# Designing a minibinder against a phage tail assembly protein

The target is a phage tail assembly protein: MPLKPLLLNKKTFTFRDGQSVELHEPTLFQLQKANKAGDDVAQIKSLLFDCTMGELDERFLNGLPLEEFERLAKLVSEFRGIDSKNLDRV

The starting binder is: MTPEEKRELRARQVLDRIDELMKAEDYEKAKNFIKSVLKHEPQLAEAVMENLRMLGSIARFLVMRQKDKITEAGIAAGMGEAEAEALVQ

Folding the sequences together gives this model.
């Protein structure tokens, strides 16, 4: 039986209408894939797709209000990398 | 634990340390730590650089959003478009 050794931190994101998705922290492979996806927005969309196991697909993300997309991008940046509270001070 | 899993955990530890130094606003220590990792642990360089590139992409997107909000507020307040865009140059 294959072992699942990775323990990924998870966060829940709730949209303004009350819908929720679970995001897991990005893996190295997911970061590499996203960094090759195109411009900055395309890279964020690639990461959101992988970090939600495909729930946030391109059609859903392309129809999202920019404010909600911005909130998602901020949440992803807070995994391991940046605390939004500290970024507000920097 | 496989060698790949050990490398992934080490990469997470390194990224967490960089994040800790950045949150403390100790940018000189963060820079020196990154240089040390790239020099002495080159097998982790890809993880460090890919994470930094993604954070840069997100930061650029967020900066663009803030500039657009300021420009739109200026236009809503009666400024010309060129004048409003100058607010964020």

All structures and outcomes here come from comparing computed predictions, and none is measured.

1. What do p.Arg12Glu and p.Asn51Arg do to the starting binder, our baseline? They are expected to reduce affinity. Binder Arg12, in helix 1, hydrogen-bonds to the backbone of target Leu7 and forms a salt bridge with Glu25, though it lies near the target's like-charged Arg80. Binder Asn51, in helix 3, grazes target Leu31. The mutant cannot be placed reliably on the target, so its contacts are unknown.

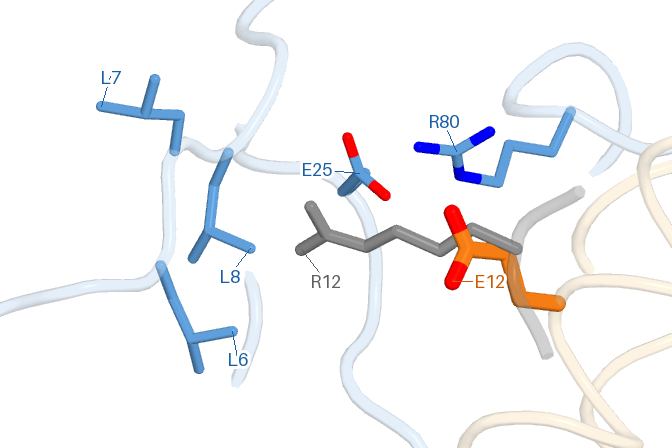
The p.Arg12Glu change overlaid on the baseline pose, with the old side chain gray, the new one orange, and target residues including Leu7, Glu25 and Arg80 blue. The close-ups each come from a single predicted structure, whose polar contacts are dashed; the description keeps to bonds found in a majority of the models.

2. How does helix 3 respond to p.Met54Phe and p.Ser57Leu? The mutant ranks lower. Binder Met54 nestles among target Leu31, Ala34, Gln43 and Leu47, while binder Ser57 hydrogen-bonds to target Asp40 and Gln43. The new arrangement is uncertain, but a rigid ring may fit less well than flexible methionine, and leucine's side chain cannot make those bonds.

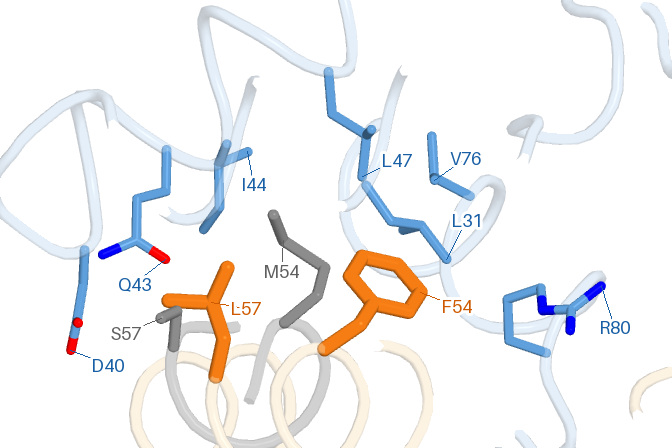
The p.Met54Phe and p.Ser57Leu changes with target Leu31, Asp40, Gln43 and Leu47.

3. What about p.Glu50Arg with p.Met54Gln? This pair is expected to reduce affinity. Binder Glu50 rests against target Leu28 and Gln32 and hydrogen-bonds to Asn35. No dependable pose emerges, so the cost could lie in reversing that residue's charge, in bringing a polar amide into Met54's largely hydrophobic surroundings, or in both.

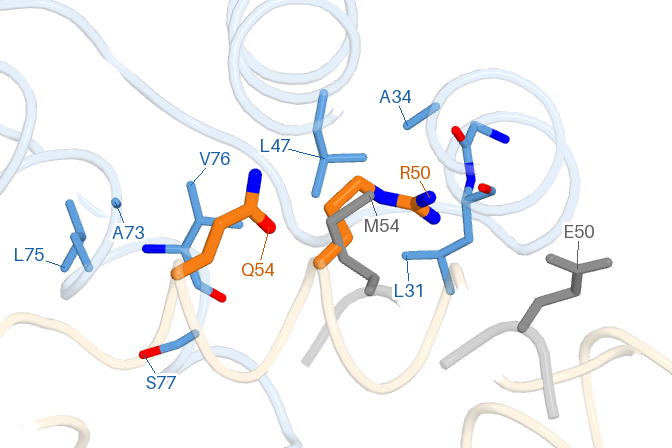
The p.Met54Gln and p.Glu50Arg changes overlaid on the baseline pose, with target Leu31, Ala34 and Leu47.

4. Where does a mutant with p.Asn51Arg and p.Asp68Glu, both in helix 3, rank? It ranks higher and becomes the baseline. Binder Arg51 lies against target Leu31, which asparagine only grazed, while position 68 has no lasting contact before or after. As the pose shifts, binder Glu20 gains a salt bridge to target Arg80 and binder Lys23 meets target Glu78, while binder Asp19 and Ala47 leave target Gly81 and Leu28, respectively. Arginine's reach may help, but neither change is tested alone.

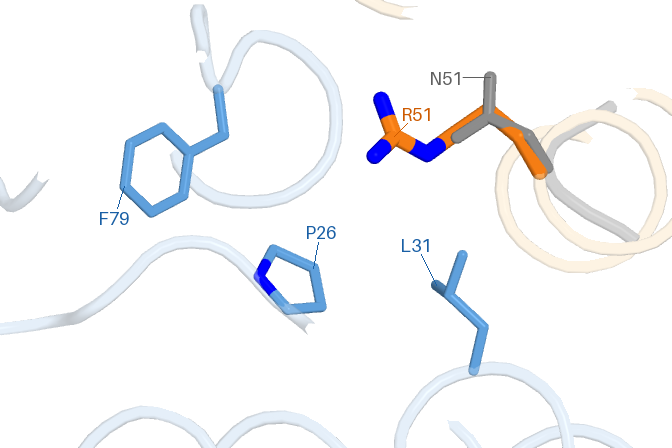
The p.Asn51Arg change with target Pro26, Leu31 and Phe79.

5. Do p.Asp19Glu and p.Ser57Ala make a difference? Predicted affinity is about the same, and the baseline stays. Binder Asp19 only skims target Phe79, whereas the longer glutamate contacts Glu78 and Phe79 and hydrogen-bonds to the latter's backbone. Binder Ala57 still touches target Asp40 but lacks serine's bond to Gln43. The gain and loss may cancel.

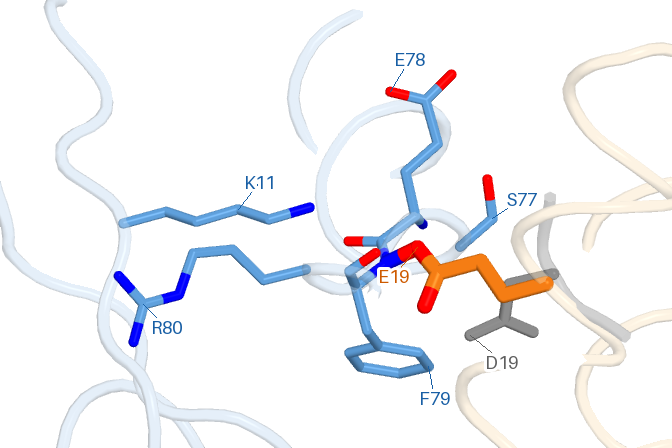
The p.Asp19Glu change with target Glu78, Phe79 and Arg80.

6. What follows from p.Gln13Glu in helix 1 and p.Thr71Val in helix 3? The mutant ranks far lower. Neither original residue touches the target consistently, and the mutant's placement is unresolved, so the contacts do not explain this result.

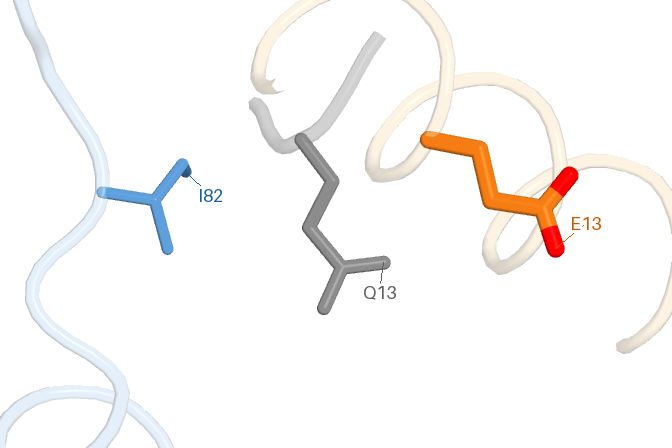
The p.Gln13Glu change overlaid on the baseline pose, with target Ile82.

7. How does helix 1 take p.Glu8Asp and p.Asp16Ala? They are expected to reduce affinity. In the baseline, binder Glu8 leans on target Leu6, and binder Asp16 hydrogen-bonds to the backbone of target Gly81. Shorter side chains might forfeit both contacts, though the modelled complex is too uncertain to confirm it.

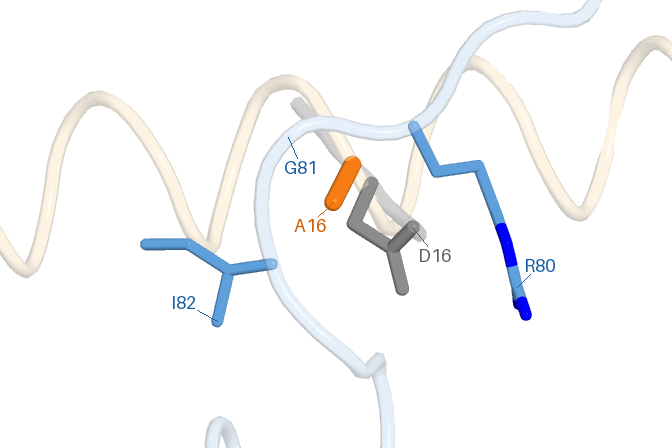
The p.Asp16Ala change with target Arg80, Gly81 and Ile82.

8. What if p.Gln13Glu is paired with p.Arg65Glu? The mutant ranks far lower. Binder Arg65, in helix 3, lies against target Leu66 and forms a salt bridge with Glu70, which a glutamate would probably repel. However, there is no trustworthy pose, and p.Gln13Glu also appears in mutant 6, so either change could be responsible.

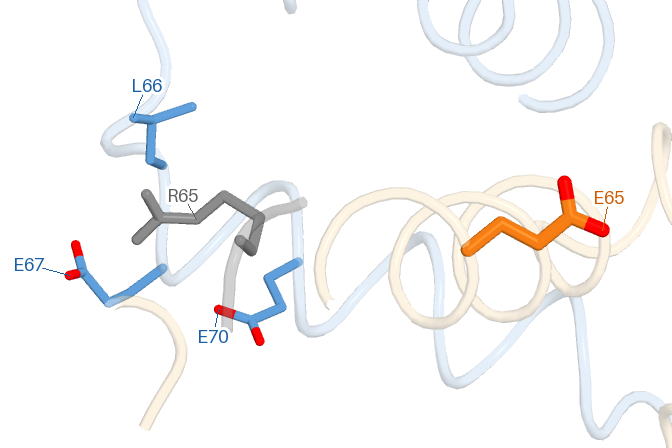
The p.Arg65Glu change overlaid on the baseline pose, with target Leu66, Glu67 and Glu70.

9. How do p.Arg12Gln, p.Ser57Pro and p.Val63Gly fare together? They are expected to reduce affinity greatly. Glutamine lacks the charge that pairs binder Arg12 with target Glu25, and proline lacks the hydroxyl that bonds to target Gln43. Binder Val63 has no regular target partner. With the pose undetermined, one possibility is that proline and glycine also destabilize helix 3.

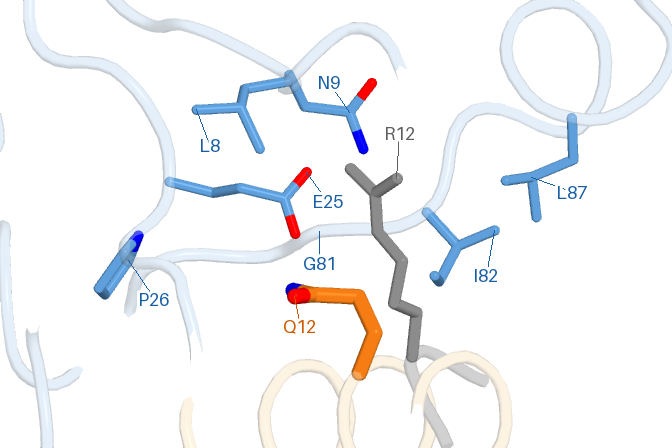
The p.Arg12Gln change overlaid on the baseline pose, with target Leu8, Glu25 and Ile82.

10. What is the effect of p.Glu46Gln, p.Phe61Tyr and p.Arg65Ile along helix 3? The mutant ranks far lower. Binder Glu46 hydrogen-bonds to target Gln32, and binder Phe61 sits among target Val41, Ile44, Phe69, Glu70 and Ala73. Tyrosine's hydroxyl may suit that mostly nonpolar pocket poorly, and isoleucine cannot keep the salt bridge to target Glu70. The mutant's own contacts remain unclear.

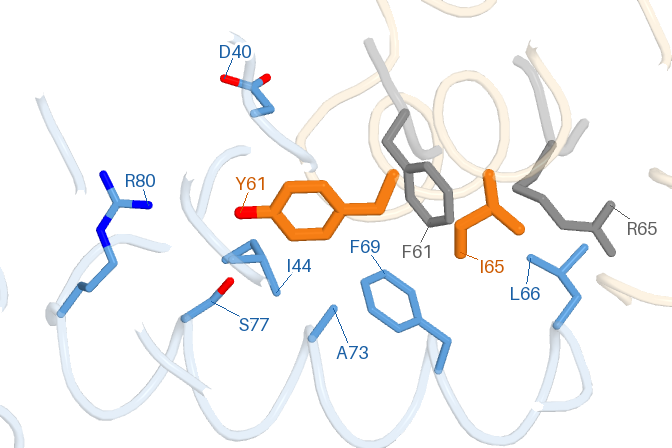
The p.Phe61Tyr and p.Arg65Ile changes with target Ile44, Leu66, Phe69 and Ala73.

11. And p.Arg12His, p.Arg53Ile and p.Arg65His? These are expected to reduce affinity sharply. Binder Arg53, in helix 3, only brushes target Asn35, but binder Arg12 and Arg65 pair with target Glu25 and Glu70, respectively. Histidine, shorter and mostly neutral, is unlikely to preserve those bridges, although the prediction settles on no clear arrangement.

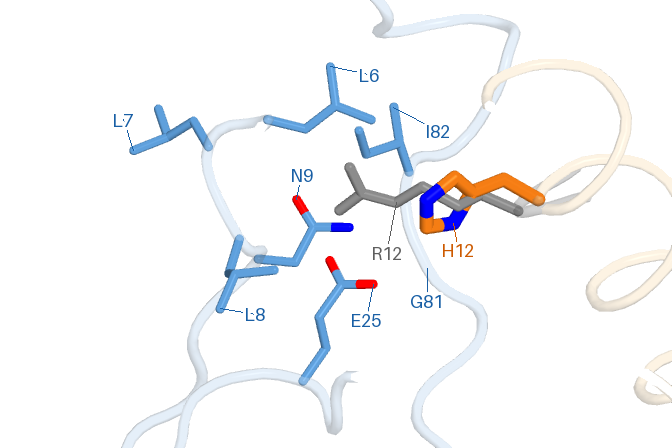
The p.Arg12His change with target Leu7, Leu8 and Glu25.

12. Where do p.Arg12Glu, p.Asp19Glu and p.Pro42Lys lead? They are expected to enhance affinity greatly, and all three enter the baseline. In a shifted pose, binder Glu12 gives up arginine's contacts with target Leu7 and Glu25 and skims Arg80, Asp83, Ser84 and Asn86. Binder Glu19 takes over from Glu20 in pairing with target Arg80, while binder Lys42, in a loop, makes no stable contact. Binder Met54 gains a backbone hydrogen bond to target Asn35, binder Lys69 gains a salt bridge to target Glu67, and binder Glu8 leaves target Leu6. A more acidic helix 1 plausibly suits target Arg80. Yet p.Arg12Glu and p.Asp19Glu appear without overall benefit in mutants 1 and 5, so context seems to matter.

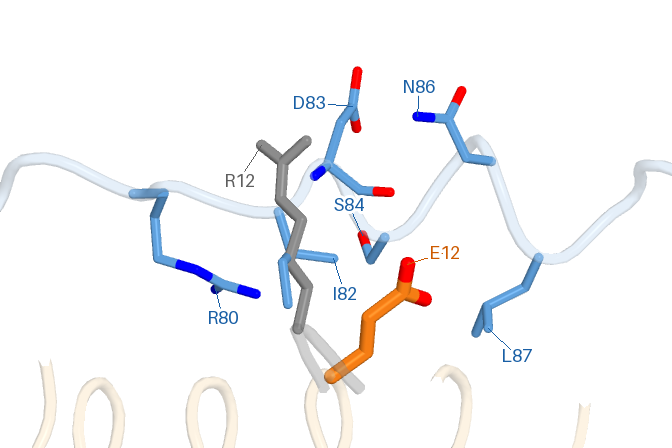
The p.Arg12Glu change, with the old binder overlaid on the new pose beside target Arg80, Asp83, Ser84 and Asn86.

13. What happens with p.Glu12Val and p.Glu19Leu? The mutant ranks far lower. Binder Val12 rests on target Arg80, but binder Leu19 hardly reaches it, and the salt bridge from that position is gone. The binder also moves, losing the bond from its Met54 to target Asn35. Nonpolar contact seems a poor substitute for charge pairing here.

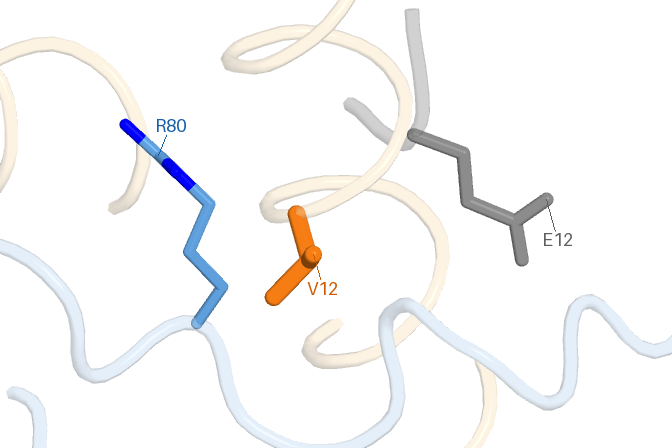
The p.Glu12Val change, with the old binder overlaid on the new pose beside target Arg80.

14. How does a mutant carrying p.Glu12Gln, p.Glu50Ser and p.Met54Phe compare? It ranks far lower. Glutamine removes a negative charge near target Arg80, and serine may be too short to span target Leu28, Gln32 and Asn35. Phenylalanine at binder position 54 recurs from mutant 2 and may crowd its site, but no reliable structure supports a firm explanation.

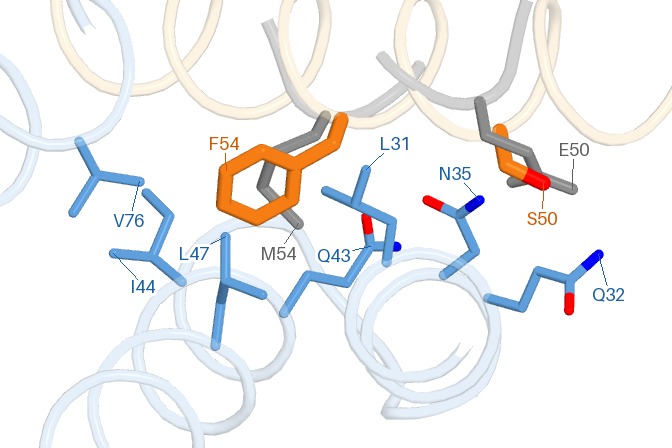
The p.Met54Phe and p.Glu50Ser changes with target Leu31, Gln32, Asn35 and Leu47.

15. What do p.Ile58Met and p.Phe61Glu bring? They are expected to reduce affinity substantially. Binder Ile58 sits against target Ile44, Ala73 and Ser77, a helical turn from binder Phe61. The mutant's position is in doubt, but replacing the ring with a negative charge, in a hydrophobic pocket beside target Glu70, is probably costly. Methionine's share cannot be separated out.

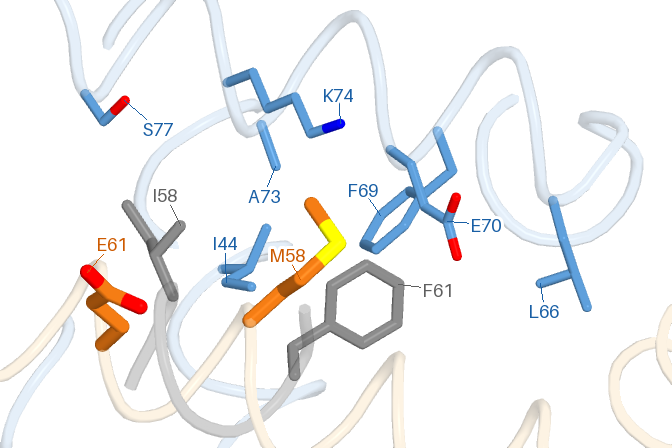
The p.Ile58Met and p.Phe61Glu changes with target Ile44, Phe69, Glu70 and Ala73.

16. How about p.Leu15Phe in helix 1 and p.Arg51Tyr in helix 3? The mutant ranks far lower. In this baseline, binder Arg51 touches target Leu31 and hydrogen-bonds to the backbone of Val76, Ser77 and Phe79. Tyrosine contacts target Leu31, Arg80 and Ile82 but makes none of those bonds. Binder Phe15 presses on target Arg80, which leucine only brushed. As the pose shifts, binder Ile18, Glu19 and Met22 meet target Ile82, Gly81 and Asn86, respectively. Meanwhile binder Asp16 and Glu19 lose their salt bridges to target Arg80, and binder Met54 leaves target Ala34. The added packing apparently cannot repay the lost polar bonds.

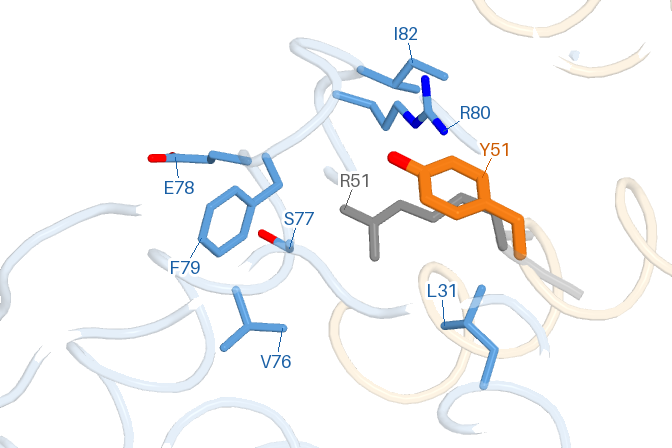
The p.Arg51Tyr change with target Leu31, Val76, Ser77, Phe79, Arg80 and Ile82.

17. What comes of p.Glu12Gln, p.Arg51His and p.Ala73Leu? They are expected to reduce affinity greatly. Histidine probably cannot reproduce binder Arg51's bonds to the target backbone, and glutamine again removes a charge near target Arg80. The binder's own Ala73, in helix 3, has no persistent target contact. The resulting pose is uncertain, and no single change can be blamed.

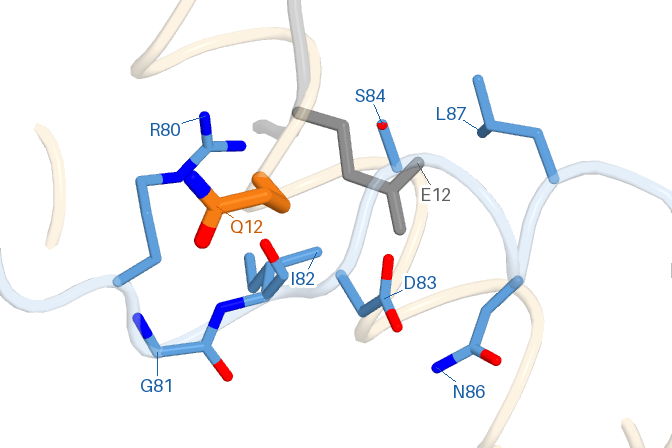
The p.Glu12Gln change overlaid on the baseline pose, with target Arg80, Asp83, Ser84 and Asn86.

The best design is mutant 12, which ranks far higher than the start and carries p.Arg12Glu, p.Asp19Glu, p.Pro42Lys, p.Asn51Arg and p.Asp68Glu: MTPEEKRELRAEQVLDRIEELMKAEDYEKAKNFIKSVLKHEKQLAEAVMERLRMLGSIARFLVMRQKEKITEAGIAAGMGEAEAEALVQ

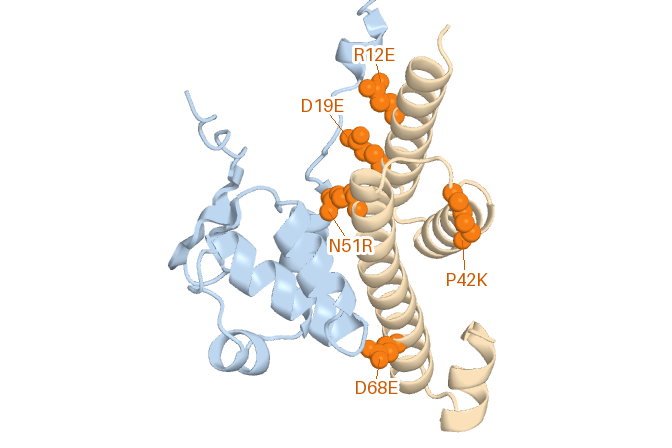
The whole final complex, with the target pale blue, the binder pale orange, and side chains that differ from the start as orange spheres.

The predictions favor a binder whose helix 3 presents a hydrophobic stripe: flexible Met54 against target Leu31 and Leu47, and aliphatic Ile58 and aromatic Phe61 against target Ile44 and Ala73, flanked by binder Leu55 and Leu62. Around it they favor hydrogen bonds, from binder Glu50 to target Asn35, from a small Ser57 to target Asp40 and Gln43, and from a long Arg51 to the target backbone at Val76, Ser77 and Phe79.

They also favor complementary charges. Basic binder Arg60 meets target Asp40, basic Arg65 and Lys69 meet target Glu67 and Glu70, and acidic Asp16 and Glu19 on helix 1 meet target Arg80, with binder Glu12 nearby.

The predictions argue against aromatic or polar replacements for binder Met54, polar groups at position 61, rings at position 51, helix-breaking residues in helix 3, and loss of the charge at position 19 or 65. Because every mutant combines changes, each of these preferences remains an inference.